The target was the mechanosensitive ion channel from Roseomonas mucosa.

Target sequence: MVEGPSLWSVLAETGAVDPAQPREQVRRVVLATGRDGCVAVLALGEIAPDFAGRPVLLALRMDGQALDPAALRLAVPGEVRGGRSVRDLARLEVLAPGEEPLPVPPGNAERH

Starting nanobody, numbered sequentially along the chain: EVQLVESGGGLVQAGGSLRLSCVASGIRVDRYLMAWYRQPPGNERDWVATILGSYISYADSVKGRFTVSRDNAKNTLYLQMNSLEPEDTATYYCWDNENQIWGQGTLVTVSS

Backbone model:
Amino acid sequence: MVEGPSLWSVLAETGAVDPAQPREQVRRVVLATGRDGCVAVLALGEIAPDFAGRPVLLALRMDGQALDPAALRLAVPGEVRGGRSVRDLARLEVLAPGEEPLPVPPGNAERH
Amino acid sequence: EVQLVESGGGLVQAGGSLRLSCVASGIRVDRYLMAWYRQPPGNERDWVATILGSYISYADSVKGRFTVSRDNAKNTLYLQMNSLEPEDTATYYCWDNENQIWGQGTLVTVSS
């Protein structure tokens, strides 16, 4: 059993997404980058509660055991392959494809 | 440059309370995952608590006794420690997942 905050709630609380703007939500993707350079892509509508509302979690506990947050992972349930369940999650970015190219950031995670 | 500075440690009798502070510069404490760890004398560093957005998780050994909070205006993370036990004796560190940065630590000694 995986426990932790939903990815949606984290993005909404940090201001990376606007919960009151569903038309903007359908135009956006989330890039989840692991420290090994692995990247998973999720359409924002996959996790947004007004759309698919998939319960994607940032895993902080598993099977009743607290996980070391230095090895934070993304838990994407219901998939045959685990390639989108990024391990050692380092960065989350929310993008609107087709508006601007994603610049190489000078620091860690950026929103927008 | 990113810096984390812990303070508030000291000597306290069993059953007592302390409030630790972690003042951040170069990052915001409310953006991403922050955590408290502790290193008991002669032992490895152990996870204590995590704050990720409004989601807070605690190690089972401190649950109900320790409380994490933030003051975003002061860019400070807190650890309120109540009902302290000799087993809580350790150097306490705050940690920033985004930058992989540790503070220098603050020593807590709990006497019988």

All structures and changes in binding below came from prediction, not measurement.

The first candidate carried T50S in the binder's CDR2, where T50 rested against target L60 and P69. Compared with the starting design, the initial template, I'd call T50S a loser for predicted binding. The variant could not be placed reliably on the target. Serine lacks threonine's methyl group, which probably supplied useful nonpolar packing.

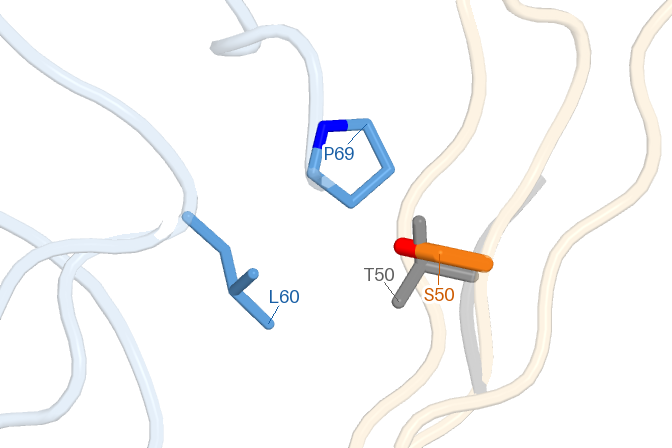
T50S beside target L60 and P69, with the old side chain gray, the new one orange and target residues blue. Only one of the repeated predictions is pictured each time, with dashes for its possible hydrogen bonds; the text goes by what most predictions agree on, which may be fewer bonds.

N97V changed a CDR3 asparagine that hydrogen-bonded to target R35 through both backbone and side chain. Following N97V, predicted binding was reduced. No dependable pose emerged, but valine's side chain cannot hydrogen-bond, so the amide was probably missed.

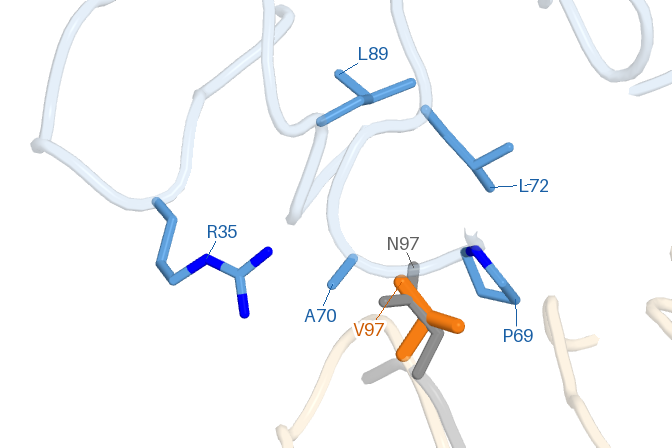
N97V with target R35, P69, A70, L72 and L89.

Y55D/S57F altered CDR2, where Y55 lay against target G4, P5 and L60, and S57 grazed L60. Set against the template, the variant was predicted to be inferior in binding. Its placement was uncertain. Trading an aromatic ring for a charge on a nonpolar patch may have hurt, though neither substitution was tested alone.

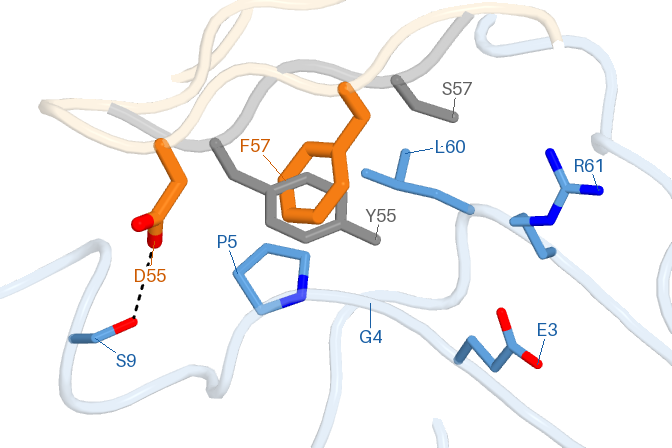
Y55D/S57F with target residues including G4, P5, L60 and R61.

Q100F replaced a CDR3 glutamine that leaned on target R35. With Q100F on the binder, computed binding was down versus the template. The new contacts could not be established; a flexible polar side chain may suit that arginine better than a rigid ring.

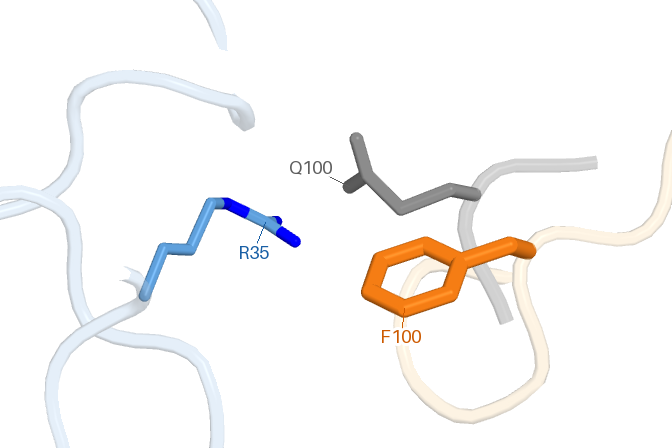
Q100F beside target R35.

L52D changed the CDR2 leucine nestled among target P5, V10 and L58. Judged against the template, the variant's modelled hold on the target was looser. It had no clear bound position, plausibly because burying a carboxylate among hydrophobic side chains is costly.

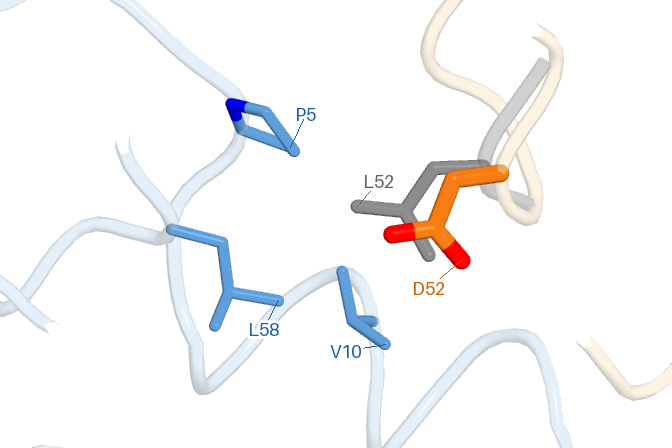
L52D, laid onto the earlier design's pose, with target P5, V10 and L58.

Y32L replaced a CDR1 tyrosine that made no consistent contact with the target. This candidate was predicted to bind more tightly than the template, and took its place. L32 packed against target L92, suggesting that the smaller aliphatic side chain found a hydrophobic fit that tyrosine had not.

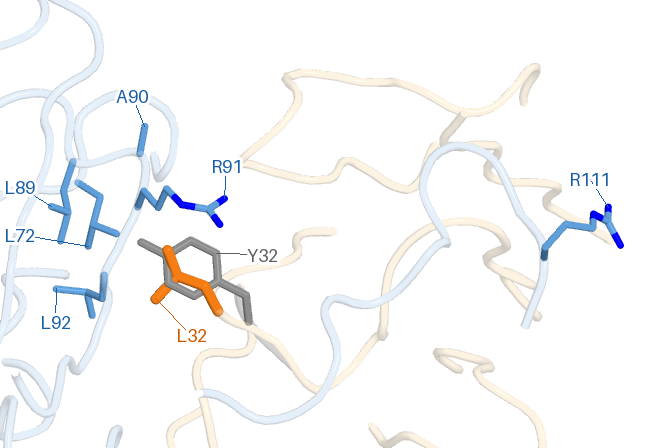
Y32L with target residues including L89, A90, R91 and L92.

L33W enlarged the neighboring CDR1 residue, which sat against target P69 and L72. I'd call L33W a loser for predicted binding, by a wide margin. No trustworthy pose was found. The indole was probably too large for a space that leucine already filled.

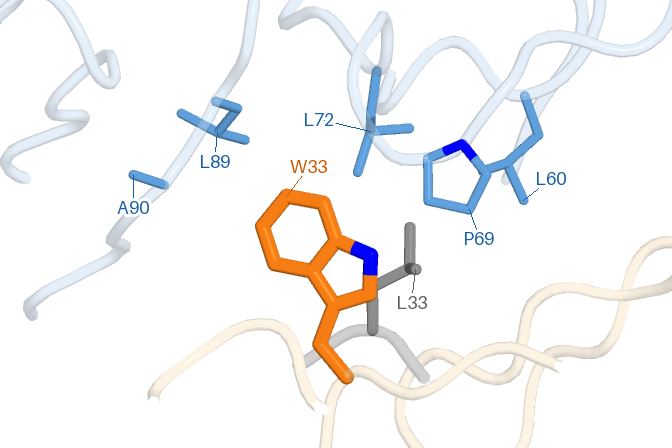
L33W with target L60, P69, L72, L89 and A90.

R31Y removed a CDR1 arginine that lay near the likewise positive target R91. Following R31Y, predicted binding was enhanced, and the substitution joined Y32L in the template. Y31 only brushed target R91 and L92, so relief of charge repulsion seemed a likelier cause than new packing. Binder N97 also switched a hydrogen bond from the backbone of target L89 to that of P69.

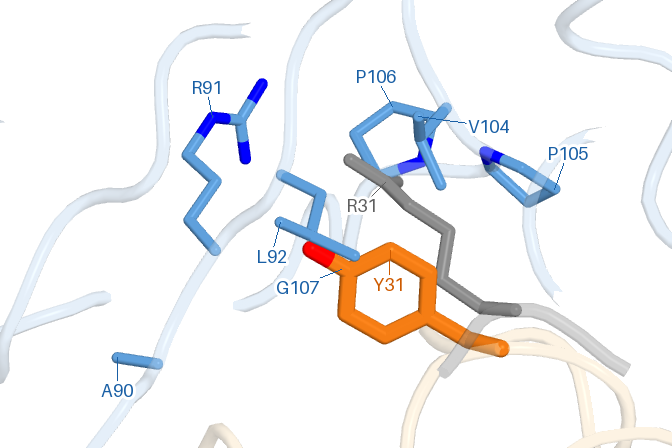
R31Y with target residues including A90, R91 and L92.

R28Y changed another CDR1 arginine, one in faint contact with target T14. When the variant was set against the template, its computed binding was inferior. Y28 packed against G107 and N108 in the target's C-terminal tail. Binder Y31 gained contact with target R111, binder Y37 hydrogen-bonded to target D68, and binder N97 shifted back from target P69 to L89. These contacts did not readily explain the decline.

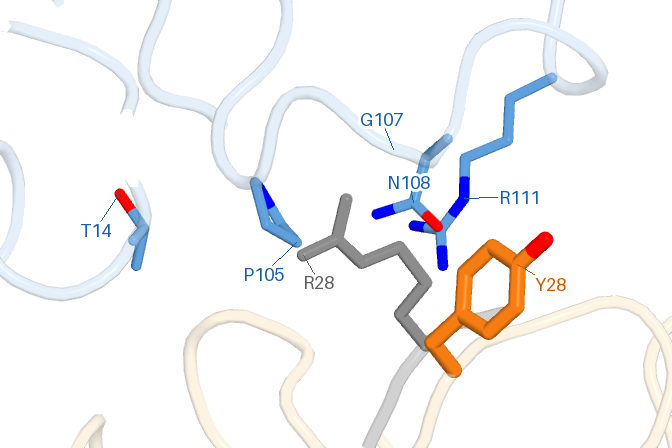
R28Y with target T14, P105, G107, N108 and R111.

E98Y replaced a CDR3 glutamate that formed a salt bridge with target R91 and a backbone hydrogen bond to target R35. With E98Y on the binder, predicted binding was down versus the template. Y98 lay against target R91 and R111 and kept neither polar interaction. The bulky ring may have drawn the loop's backbone away from R35.

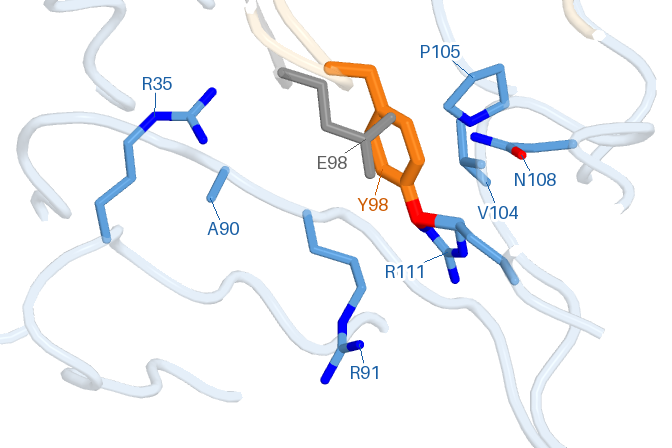
E98Y with target residues including R35, R91 and R111.

R28L/E98W revisited both positions, with R28 just reaching target T14 and E98 engaging target R35 and R91. Judged against the template, this candidate's predicted hold was looser. L28 met target A109, E110 and R111, while W98 met target L72, L89, A90 and P105. Binder D30 gained a salt bridge to target R111 and binder Y31 reached target E13 and T14, but binder L33 lost target P69. The added contacts apparently did not repay those given up, though the blame could not be divided between the substitutions.

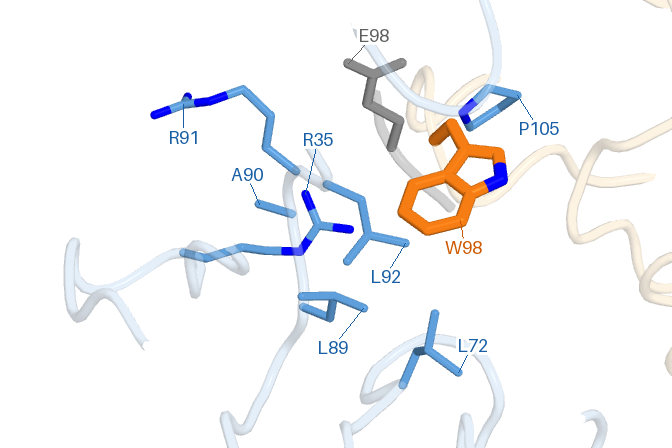
E98W with target residues including R35, L72, L89, A90 and P105.

Y58V shortened a CDR2 residue that only skimmed target R61. The variant was expected to bind about as tightly as the template, which was retained. V58 touched R61 just as lightly, suggesting that the ring contributed little.

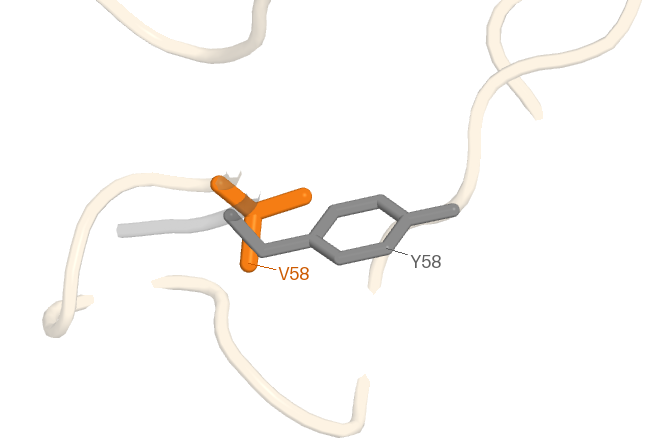
Y58V, with no target residue close enough to be drawn.

L52K altered the CDR2 leucine that, in this template, contacted target P5, V10, L58 and L60. I'd call L52K a heavy loser for predicted binding. The variant had no convincing position on the target. Together with L52D, this suggested that the hydrophobic patch disfavored charge of either sign.

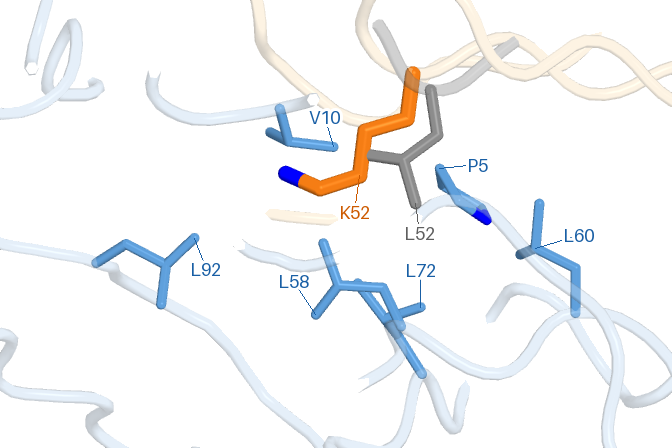
L52K, laid onto the earlier design's pose, with target residues including P5, V10, L58 and L60.

S57D/E98Q changed the CDR2 serine that now hydrogen-bonded to target R61, and the CDR3 glutamate paired with target R35 and R91. Following S57D/E98Q, modelled binding was enhanced, and both substitutions entered the template. D57 packed against R61 and formed a salt bridge with it, while Q98 gave up the R91 salt bridge but kept its backbone hydrogen bond to R35. The new charge pair was a plausible source of the gain, although neither substitution was isolated.

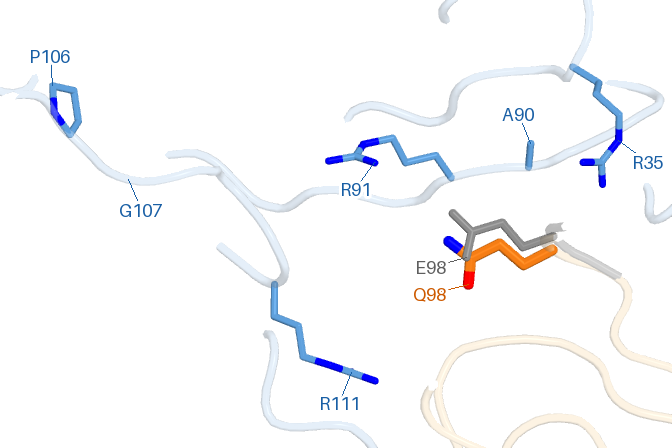
E98Q with target residues including R35, A90 and R91.

Y31T/L33K altered CDR1, where Y31 now hydrogen-bonded to the backbone of target L92 and L33 rested on target P69 and L72. Set against the template, the variant was far inferior in predicted binding. T31 merely grazed target T14, while K33 kept contact with L72 and hydrogen-bonded to the target backbone at P69 and A71. Binder Y37 gained contacts with target P69 and A70, but binder W95 lost A70, and binder N97 lost hydrogen bonds to target R35 and P69. A charge at this nonpolar site may have unsettled CDR3, though Y31T could also have contributed.

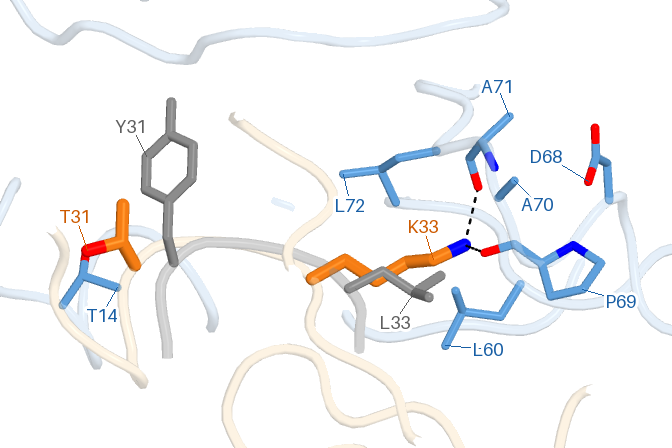
Y31T/L33K with target residues including T14, P69, A70, A71 and L72.

Y58D replaced the CDR2 tyrosine whose backbone now hydrogen-bonded to target R61. With Y58D on the binder, computed binding was flat versus the template, and the substitution was not kept. D58 made the same backbone bond. As with Y58V, the side chain seemed to matter little.

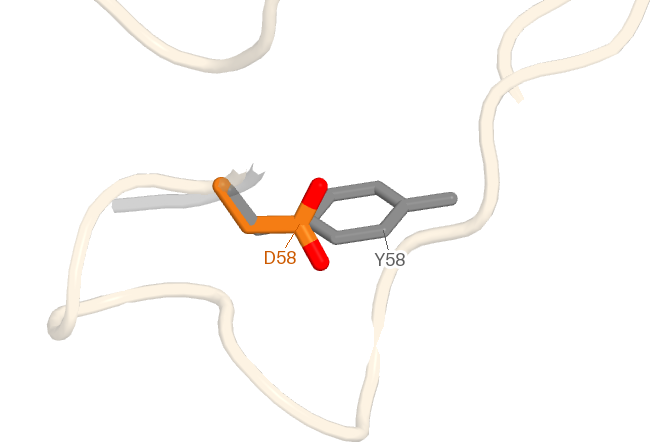
Y58D, with no target residue near enough to show.

The best design carried R31Y/Y32L/S57D/E98Q. It had a confidently modelled interface and was predicted to bind far better than the starting nanobody.

Final sequence: EVQLVESGGGLVQAGGSLRLSCVASGIRVDYLLMAWYRQPPGNERDWVATILGSYIDYADSVKGRFTVSRDNAKNTLYLQMNSLEPEDTATYYCWDNQNQIWGQGTLVTVSS

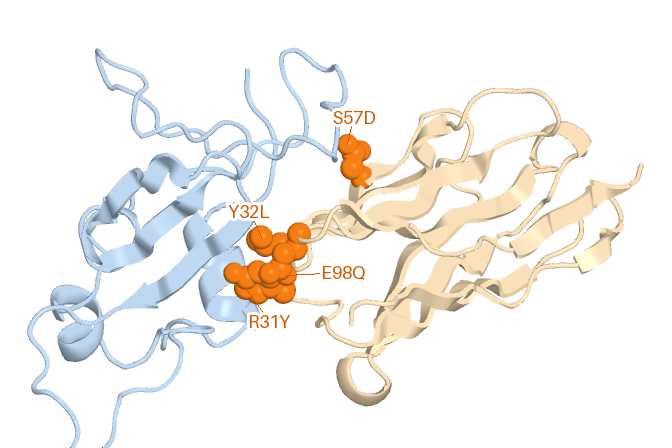
The whole final complex, with the target pale blue, the binder pale orange and the side chains of R31Y/Y32L/S57D/E98Q as orange spheres.

Overall, the predictions favored a nonpolar center with modestly sized side chains: binder L33 on target P69 and L72, binder T50 on target L60, and binder L52 among target P5, L58, L60 and L72. Binder Y55, W47 and W95 added aromatic packing, though the tryptophans were never varied. Leucine was preferred to tyrosine at binder position 32.

Around that center, they favored side chains suited to the target's arginines: the amide residues N97, Q98 and Q100 at target R35, a neutral tyrosine at binder position 31 near target R91, and an acidic D57 facing target R61, with D57 and Q98 supported only as a pair. Binder position 58 tolerated both replacements tried. The predictions argued against charge at binder position 52 and probably 33, large aromatics at 33, 98 or 100, trimming T50, removing the N97 amide, and hydrophobic replacements for R28, whose extra contacts with the target's tail brought no predicted gain.